Client: How does a small helical binder satisfy a site that mixes lysines and arginines with exposed hydrophobic side chains? My target is a sulfotransferase from Pentapetalae, possibly just one domain of it.

The target sequence: MLIDDHFNPRPTDIIVATSPKCGTTWLRALVFSIINRNSFDFNNHPLSKANPRDLVHFLEAHIRGDRSTVSIDGLLSPRLLSTHLPYSLFPKCMTDDASSACRFVYICRDPKDVLVSKWHFANKLRPKELPPLPLEEAFELFSNGVSHYGPFWDHVLGYWKASGEWPKKVLCLKYEDVKEPSGCVRKVAEFLGVPFSPEEEKKWIVEEIVKLCSFESLSNQDVNKSDTRSGENPMSNSDFFRKGEVGDWVNHLSPQMSEILDKITEQKFQGTGFSFH

The starting 93-residue minibinder: MSLEEKIQELLIKQGDKMVETFLELDDSSDESMEKTKETFQESIEIIKEDEDSTKEDVDKLKKEIEEALESLIEGDTSPLDKMEEKNKKLRSQ

Folding the sequences together gives this model.
């Protein structure tokens, strides 16, 4: 997979990076809202009309190579691009060049919640004719690092180490901090070089962005709901938007499973200064 | 491998591939996922119910499923929509 042949980075590019099931929709919406806050009325916002995926373009789709789809080369700077790629796969001109102003905003999540989210998701899509995927099987695969984007811990660690080495280039957020969203909004805006002015604070712009990007708001937008109602009977409650809560794993993982995952996390992150909580 | 075994293999593989695809997209609506799941399941049921189905029919459906999922990654729903239309037409007769 050679990103260099199909992607021409700009120094102003903003990369929204996630491992799957770590808050991708929310982070796309958040970065779009922050960067474009002066371009749109909150009462008639693009996020009310479109899925955040359509506003923050998926980088892998453009790299995979059907050049007849929407090209990112024609987008105005700063380009808002999203990806699941590990940090190590990006060109050195983006990652190792202090003169490049491109920025990565990464969000990670407690692996126990990621496992449970992926397990629910897999069973939602599993054919009715097959027995449900046992949680124990999902646990073994996840714990051993069987993933399209490599082991979960290595994915997190790559971005975390980069954030320590290049703090003006890489910002790491924790899904568990979403419970205090106003702080996250301000932190991301400051990182992106567009902090909120005192006048914007007086006008409650941060709180408008929090509301616009809330898990409830994104899951209940007419675009998302009408897609659900326009054809066949919809699936019951979506696991993509179901809770947005920290700690759902307690309802599913055994103490033994959670202890094993916590030990893997401790071993992988030893000496890095990182913890999910 | 028997026809029944080949159908069972397809059922498992399309499920795994669907999960992989939608994890990669990671922001698809419930409607999009349900439409995809129902379309593939219906295509498989049509093969199972047709006494004249062959192993080659299963292989052809496998390729259609893979193409539909690859197209979804690229933002193109046309192959999936065509499969859905074909299924509805066959069932309305």
């Amino acid at each position: 997979m050679l990103i260099d042949d199909h992607f021409n980075p700009r120094p102003t590019d903003i990369i929204v990076a996630t491992s799957p099931k770590c808050g991708t929709t929310w982070l796309r919406a958040l970065v779009f809202s922050i960067i474009n806050r002066n371009s749109f009325d909150f009462n008639n916002h693009p996020l009310s009309k479109a899925n955040p995926r359509d506003l923050v373009h998926f980088l892998e789709a453009h790299i995979r190579g059907d050049r007849s789809t929407v090209s990112i080369d024609g987008l105005l700077s700063p380009r808002l691009l999203s990806t699941h790629l590990p940090y190590s796969l990006f060109p050195k001109c983006m990652t190792d060049d202090a003169s490049s102003a491109c920025r990565f905003v990464y969000i990670c999540r407690d692996p126990k919640d990621v496992l449970v989210s992926k397990w629910h998701f897999a069973n939602k899509l599993r054919p009715k004719e097959l027995p449900p995927l046992p949680l124990e099987e999902a646990f073994e695969l996840f714990s051993n690092g069987v993933s399209h984007y490599g082991p979960f811990w290595d994915h997190v660690l790559g971005y975390w180490k980069a954030s320590g080495e290049w703090p003006k280039k890489v910002l790491c957020l924790k899904y568990e901090d979403v419970k205090e969203p106003s702080g996250c909004v301000r932190k991301v805006a400051e990182f992106l070089g567009v902090p909120f002015s005192p006048e914007e604070e007086k006008k409650w712009i941060v709180e408008e962005i929090v509301k616009l990007c809330s898990f409830e708001s994104l899951s209940n937008q007419d675009v998302n709901k009408s897609d659900t109602r326009s054809g066949e009977n919809p699936m019951s409650n979506s696991d993509f938007f179901r809770k947005g809560e920290v700690g759902d794993w307690v309802n599913h993982l055994s103490p033994q499973m959670s202890e094993i995952l916590d030990k893997i996390t401790e071993q992988k992150f030893q000496g890095t200064g990182f913890s999910f909580h | 491998m028997s026809l029944e075994e080949k159908i069972q293999e397809l059922l498992i593989k399309q499920g795994d591939k669907m999960v992989e695809t939608f994890l990669e997209l990671d922001d698809s609506s419930d409607e999009s996922m349900e439409k995809t799941k129902e379309t593939f399941q219906e295509s498989i049921e049509i093969i199972k119910e047709d006494e004249d189905s062959t192993k080659e029919d299963v292989d052809k459906l496998k390729k259609e499923i893979e193409e539909a999922l690859e197209s979804l990654i690229e933002g193109d729903t046309s192959p999936l929509d065509k499969m859905e239309e074909k299924n509805k037409k066959l069932r309305s007769q």

Consultant: It has to cover the nonpolar patches without leaving buried charges unpaired. At the start, its first two helices meet target Phe121 and Leu125, the acidic loop between them reaches target Arg28 and Arg53, and the third helix lies beside target Arg64. All structures and binding outcomes here are computed, not measured.

Client: In the binder's second helix, Glu31 touches target Thr228 and hydrogen-bonds to the Asp227 backbone; Lys62, in the third, has no stable contact. How does glutamate 31 to asparagine, with lysine 62 to alanine, compare with the start in affinity?

Consultant: It is predicted to outperform the start and becomes the current lead. Neither new residue holds the target, but the binder shifts, gaining hydrogen bonds to target Thr25, Arg28 and Asn51 while losing two salt bridges. That resettling may explain the gain; neither edit can be credited alone.

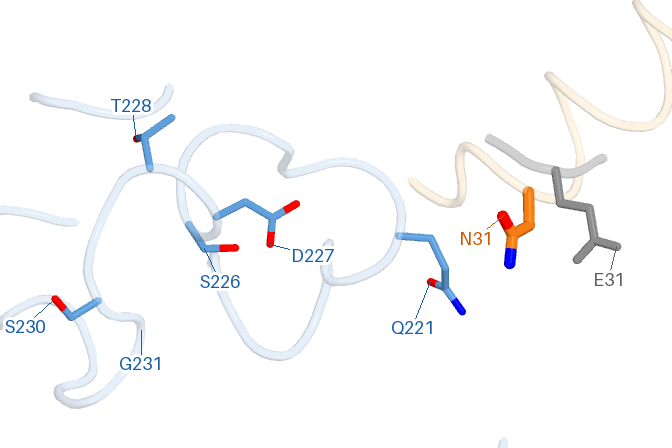
Glutamate 31 to asparagine, with the old side chain gray, the new one orange, and target residues, including Asp227 and Thr228, blue. These views use one predicted model apiece and draw its polar contacts as dashes; the text goes by what most predictions agree on, which may be fewer bonds.

Client: On the first helix, Gln14 grazes target Pro127, and Phe22 rests against target Phe121 and Leu125. Would glutamine 14 to leucine plus phenylalanine 22 to leucine tighten or loosen the grip?

Consultant: Loosen it, the prediction says. The binder docks differently, and neither leucine keeps a contact. The aromatic ring may have helped seat the helix.

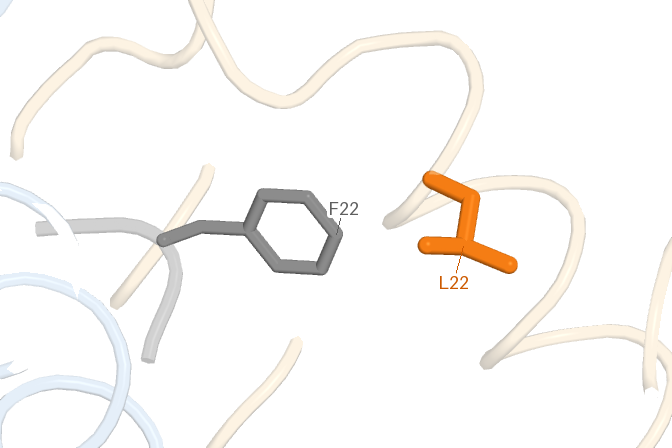
Phenylalanine 22 to leucine, with no target residue near enough to draw.

Client: Binder Glu20 brushes target His148. Binder Glu24 touches target Phe58, pairs with Arg64 and bonds through its backbone to His84. What do glutamate 20 to leucine and glutamate 24 to tyrosine do to binding?

Consultant: They greatly weaken predicted binding. Both new side chains meet target His148, and the tyrosine also meets Tyr149, but the Arg64 salt bridge goes, and binder Asp26 loses contacts with target Pro20 and Lys21. The added packing seems a poor exchange.

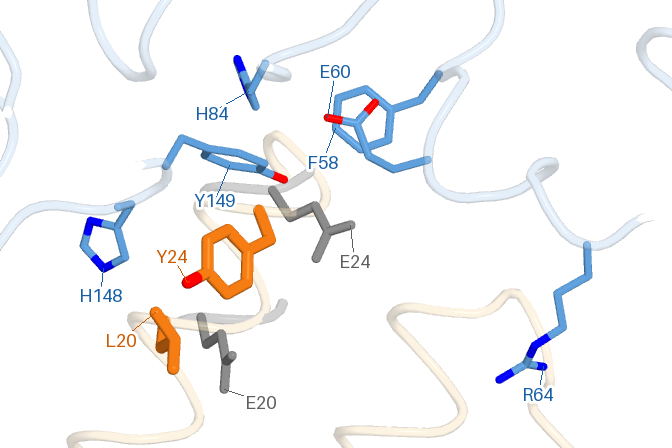
Glutamate 24 to tyrosine and glutamate 20 to leucine, with target Arg64, His148 and Tyr149.

Client: Take that same Glu24 and third-helix Glu74, which skims target Ala61, Arg67 and Thr69. How does glutamate 24 to aspartate, with glutamate 74 to aspartate, compare with the current lead?

Consultant: It matches it closely in modelled affinity, and the lead stays. Binder Asp24 trades the salt bridge for hydrogen bonds to target His148 and Tyr149, which may compensate. Binder Asp74 remains peripheral.

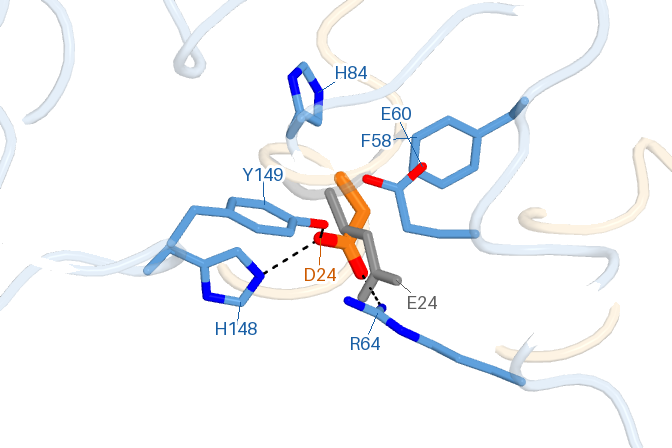
Glutamate 24 to aspartate, with target Phe58, Arg64, His148 and Tyr149.

Client: First-helix Leu23 nestles against target Pro20, Lys21 and Phe121, while second-helix Glu45 faces the like charge of target Glu129. Would leucine 23 to tryptophan with glutamate 45 to glutamine tighten or loosen the hold?

Consultant: Loosen it, by prediction. The charge conflict disappears, but the binder sits differently, with its tryptophan against target Phe58, Glu60, Arg64 and Tyr149. The ring is probably too large for leucine's niche.

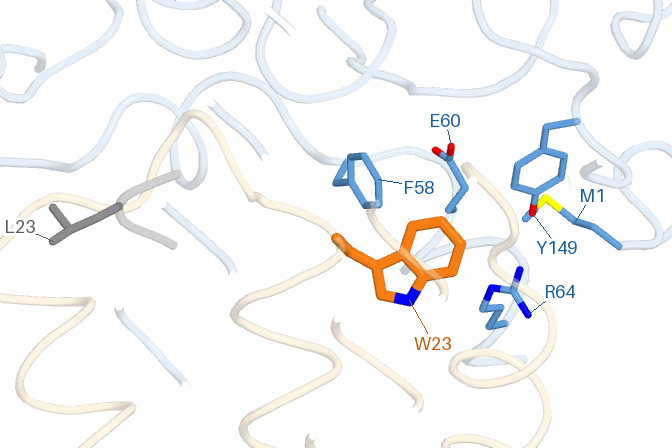
Leucine 23 to tryptophan, with target Phe58, Glu60, Arg64 and Tyr149.

Client: Binder Gly15 and Gln41 lightly touch target Pro127, the latter also Lys128; binder Asn31 has no steady partner. Loop residue Asp26 contacts target Pro20 and His84 and hydrogen-bonds to Thr24 and the Lys21 backbone. What do glycine 15 to serine, aspartate 26 to glutamate, asparagine 31 to glutamate and glutamine 41 to histidine do together?

Consultant: They strengthen predicted binding, and this becomes the current lead. Binder Ser15 hydrogen-bonds to target Arg126, and binder His41 to target Glu129. The longer Glu26 keeps the old hydrogen bonds and adds one to target His84, while the restored Glu31 only grazes target Ser226. The new bonds plausibly help, though their shares are unknown.

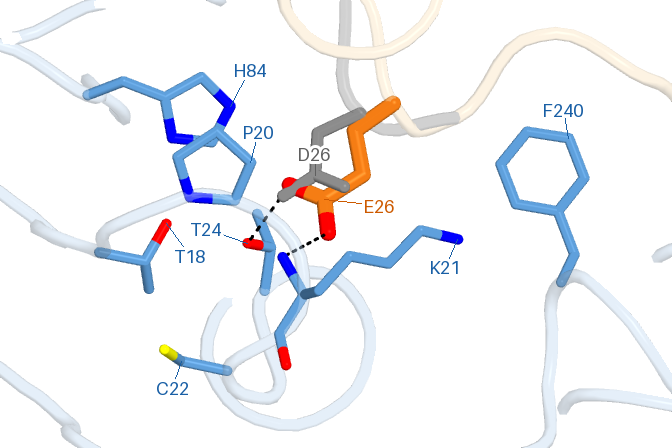
Aspartate 26 to glutamate, with target Pro20, Lys21, Thr24 and His84.

Client: Binder Glu20 now lies against target His148. How does glutamate 20 to leucine alone compare with the current lead?

Consultant: It falls far short in predicted affinity, and the binder cannot be reliably placed. Glutamate's charge or polarity apparently matters more than its modest contact suggests.

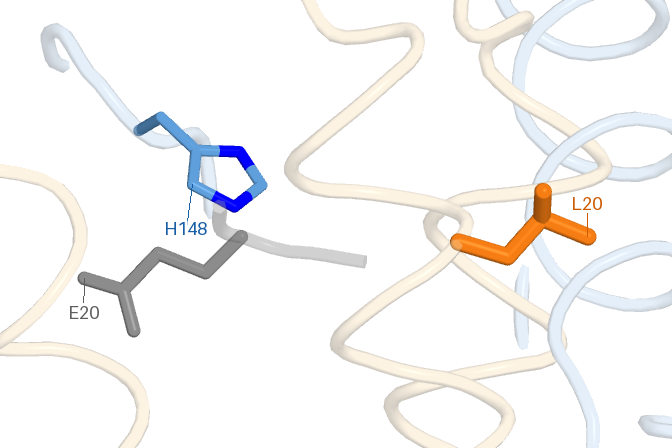
Glutamate 20 to leucine, with target His148.

Client: Binder Gln14 now leans on target Pro127, and binder Glu74 forms a salt bridge with target Arg67. Would glutamine 14 to phenylalanine with glutamate 74 to serine tighten or loosen the grip?

Consultant: Loosen it sharply, in the model. The binder adopts another orientation, with the phenylalanine unengaged and the serine bonded backbone to backbone with target Ser147. Either edit could have upset the previous arrangement.

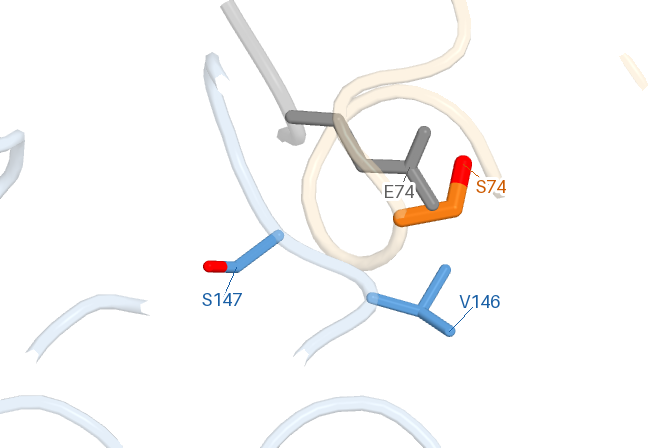
Glutamate 74 to serine, with target Val146 and Ser147.

Client: First-helix Met18 sits against target Leu125. What does methionine 18 to tryptophan do to binding?

Consultant: It weakens computed binding greatly. The tryptophan finds no lasting contact, and the binder shifts, losing contacts with target Lys21, Arg126 and Pro127. A rigid, bulky ring probably cannot fit where flexible methionine does.

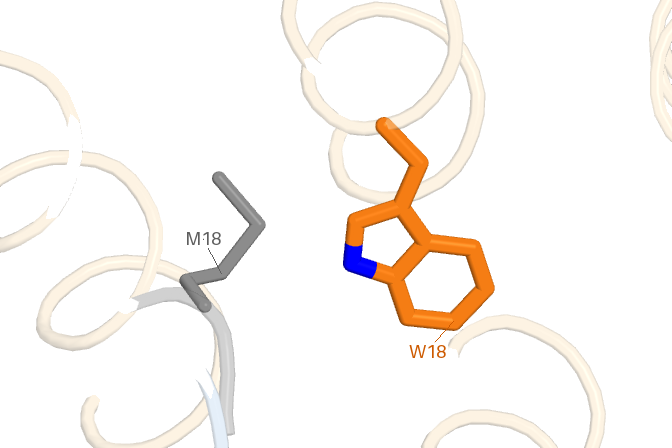
Methionine 18 to tryptophan, with no target residue near enough to draw.

Client: Binder Phe22 covers target Phe121 and Leu125. Second-helix Lys37 also touches target Leu125 and hydrogen-bonds to the backbones of Lys124 and Arg126. How does phenylalanine 22 to glutamate, with lysine 37 to aspartate, compare with the current lead?

Consultant: It is predicted to fall far short, with no trustworthy docking. Both edits are plausible causes: one puts charge on a hydrophobic patch, and the other removes a donor to backbone carbonyls.

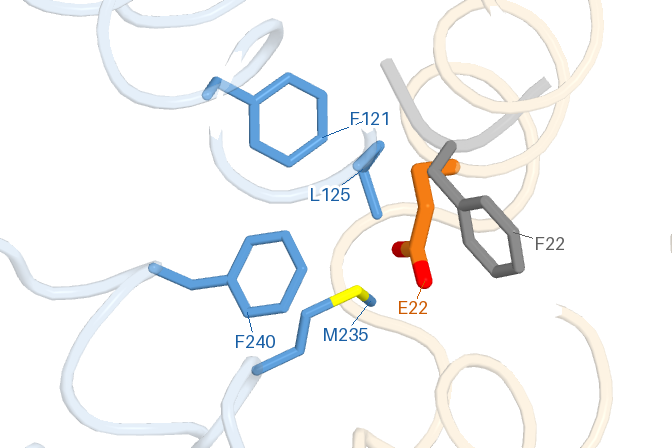
Phenylalanine 22 to glutamate, with target Phe121, Leu125, Met235 and Phe240.

Client: First-helix Leu11 contacts target Pro127, Glu129 and Leu130, and binder Glu26 bonds to target Lys21, Thr24 and His84. Would leucine 11 to alanine with glutamate 26 to aspartate tighten or loosen the hold?

Consultant: Loosen it greatly, according to the prediction, which settles on no reliable placement. Earlier leads docked with Asp26, so I suspect the lost leucine packing, but this variant doesn't isolate it.

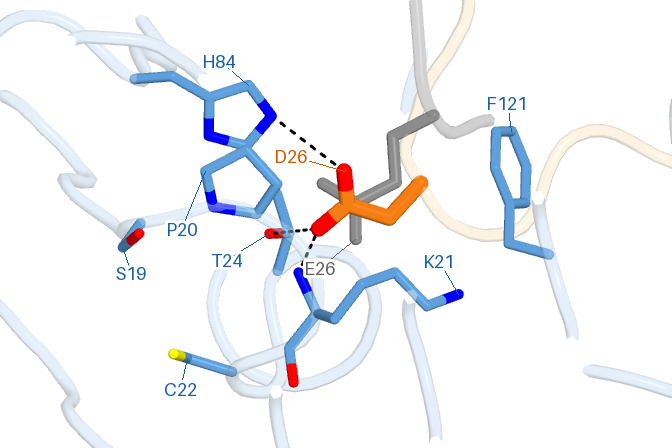
Glutamate 26 to aspartate, with target Pro20, Lys21, Thr24 and His84.

Client: Binder Gln14 and Ser15 touch target Pro127, the serine also bonding to Arg126. Binder Asp30 pairs with target Lys124, and binder Ile73 skims target Ala61 and Arg64. What do glutamine 14 to histidine, serine 15 to glutamate, aspartate 30 to serine and isoleucine 73 to lysine do?

Consultant: They severely weaken predicted binding. The histidine and glutamate still touch target Pro127, and the glutamate pairs with Arg126. However, the Lys124 salt bridge vanishes, and the new lysine brings positive charge near target Arg64. Those costs may outweigh the new pairing.

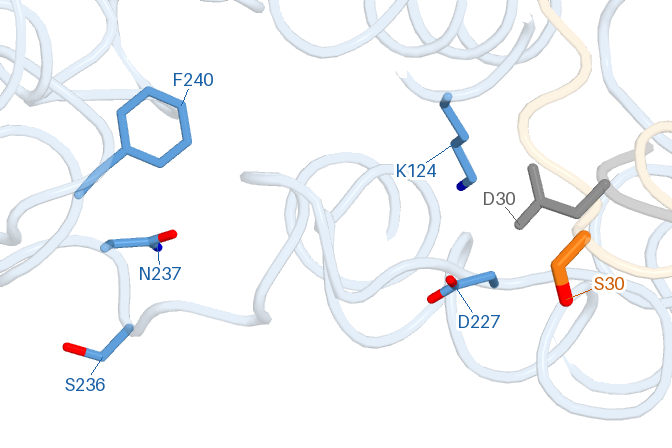
Aspartate 30 to serine, with target Lys124, Asp227 and Phe240.

Client: Binder Asp27 bonds to target Thr25, pairs with Arg28 and touches Arg53. Binder Glu45 neighbors target Glu129, and binder Glu74 pairs with target Arg67, which binder Asp76 brushes. How does a variant with aspartate 27 to tyrosine, glutamate 45 to leucine, glutamate 74 to leucine and aspartate 76 to threonine compare?

Consultant: Its expected affinity is far below the current lead's, and its placement is uncertain. Stripping acids that face arginines is a likely cause, though no single edit can be blamed.

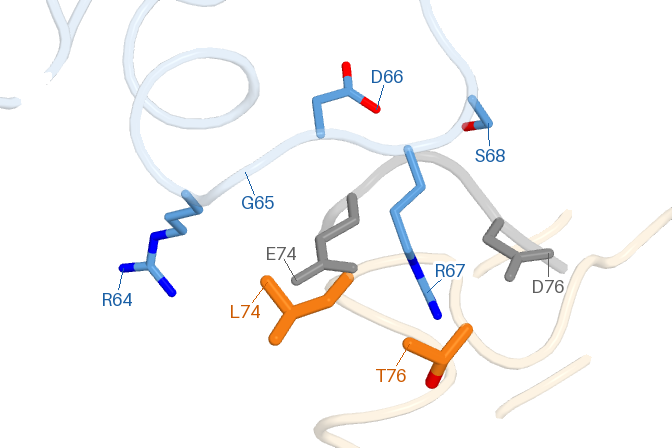
Glutamate 74 to leucine and aspartate 76 to threonine, with target Arg64 and Arg67.

Client: Binder Val19 meets target Ala122 and Leu125; binder Glu24 engages target Phe58, Arg64, His84 and Tyr149. Binder Asp27 has the partners just described, and binder Glu31 grazes target Ser226. Would valine 19 to alanine, glutamate 24 to glycine, aspartate 27 to glutamate and glutamate 31 to arginine tighten or loosen the grip?

Consultant: Loosen it, in the model. The alanine and arginine make only glancing contacts, and the glycine keeps just the backbone bond to target His84. Binder Glu27 pairs with target Arg53 instead of Arg28. Shrinking two interface side chains probably contributes.

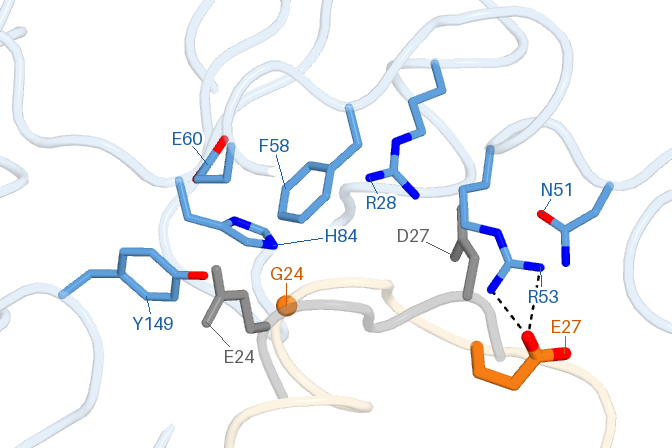
Aspartate 27 to glutamate and glutamate 24 to glycine, with target Arg28, Arg53, Phe58 and His84.

Client: Binder Ile73 just reaches target Ala61 and Arg64, and loop residue Asp76 just reaches target Arg67. What do isoleucine 73 to valine and aspartate 76 to glutamate do to binding?

Consultant: Nothing notable; predicted binding holds steady, and the current lead stays. The valine keeps the same light contacts, and the glutamate hydrogen-bonds to target Thr69. This edge seems to tolerate conservative edits.

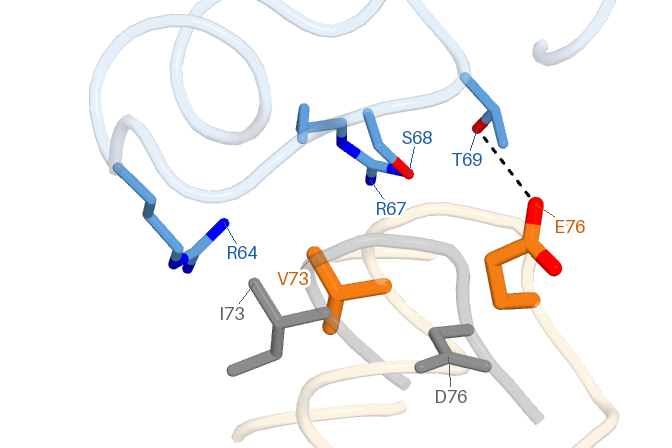
Isoleucine 73 to valine and aspartate 76 to glutamate, with target Arg64, Arg67 and Thr69.

Client: Take that same Ile73 and binder Glu31, beside target Ser226. How does glutamate 31 to tryptophan, with isoleucine 73 to tyrosine, compare with the current lead?

Consultant: It falls far short in computed affinity. No dependable complex emerges, so contacts cannot explain the loss, and crowding by the rings is only a guess.

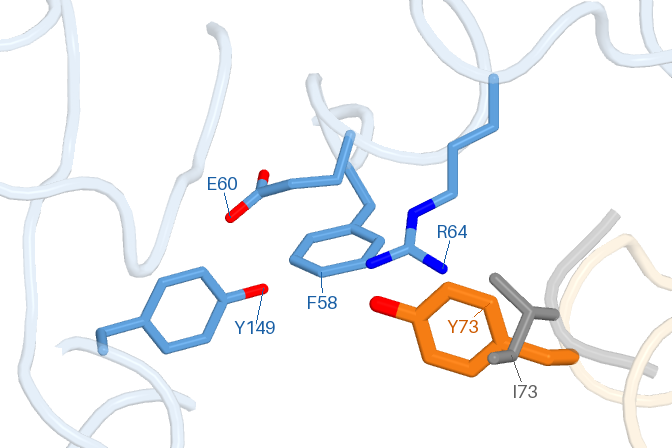
Isoleucine 73 to tyrosine, with target Phe58, Glu60, Arg64 and Tyr149.

Client: Binder Glu74 has its salt bridge to target Arg67. Would glutamate 74 to isoleucine tighten or loosen the grip?

Consultant: Tighten it, the prediction says, making this the current lead. The isoleucine lies against target Arg64, and binder Leu23 gains contact with target Lys118. Arginine's hydrocarbon stem offers a packing surface, perhaps worth more than an exposed salt bridge. Leucine here belonged to a much poorer variant, but came with three other edits.

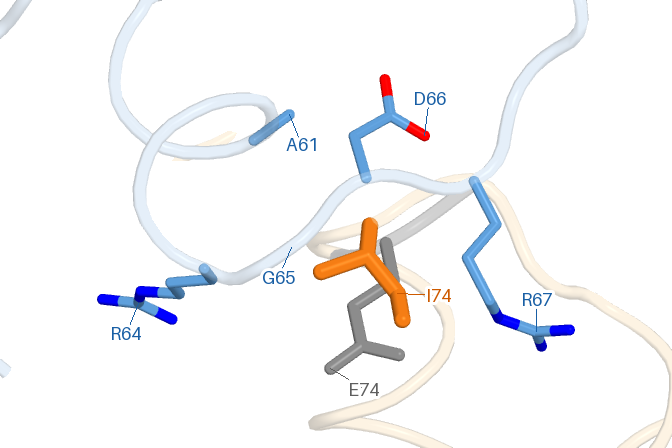
Glutamate 74 to isoleucine, with target Ala61, Arg64 and Arg67.

Client: Which design comes out best overall?

Consultant: That one, which is predicted to bind far better than the start. It carries glycine 15 to serine, aspartate 26 to glutamate, glutamine 41 to histidine, lysine 62 to alanine and glutamate 74 to isoleucine. Position 31 is back to glutamate.

Its sequence: MSLEEKIQELLIKQSDKMVETFLELEDSSDESMEKTKETFHESIEIIKEDEDSTKEDVDKLAKEIEEALESLIIGDTSPLDKMEEKNKKLRSQ

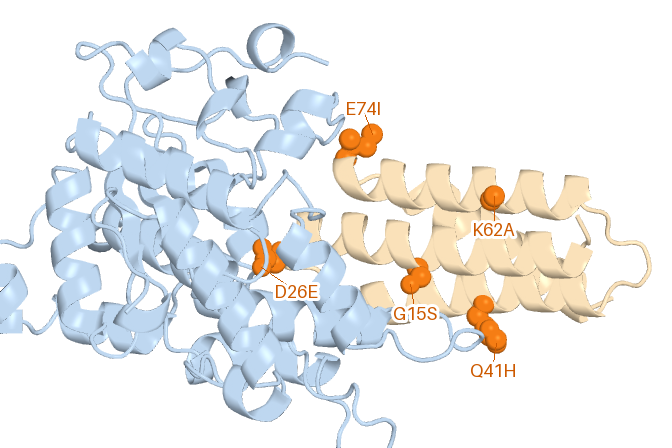
The whole final complex, with the target pale blue, the binder pale orange, and side chains that differ from the start as orange spheres.

Client: So what does this target want from a binder?

Consultant: The predictions favor a closely fitted hydrophobic face, made of binder Leu11, Met18, Val19, Phe22, Leu23 and Met33, along the target stretch from Phe121 to Leu130. Beside it, binder Ser15, Lys37 and His41 supply hydrogen bonds.

They also favor well-placed acids on the binder: Glu20 beside target His148, glutamate or aspartate at 24 near target Phe58 and Tyr149, Glu26 reaching target Thr24 and His84, Asp27 at target Arg28, and Asp30 at target Lys124. On the third helix, they prefer branched nonpolar side chains at 73 and 74, next to target Arg64.

Single edits give the clearest predictions: keep glutamate over leucine at 20, avoid tryptophan at 18, and choose isoleucine over glutamate at 74. Combined edits argue more tentatively against large rings at 23, 24, 31 or 73, smaller side chains at 11, 19 or 22, acids at 22 or 37, and positive charge beside target Arg64.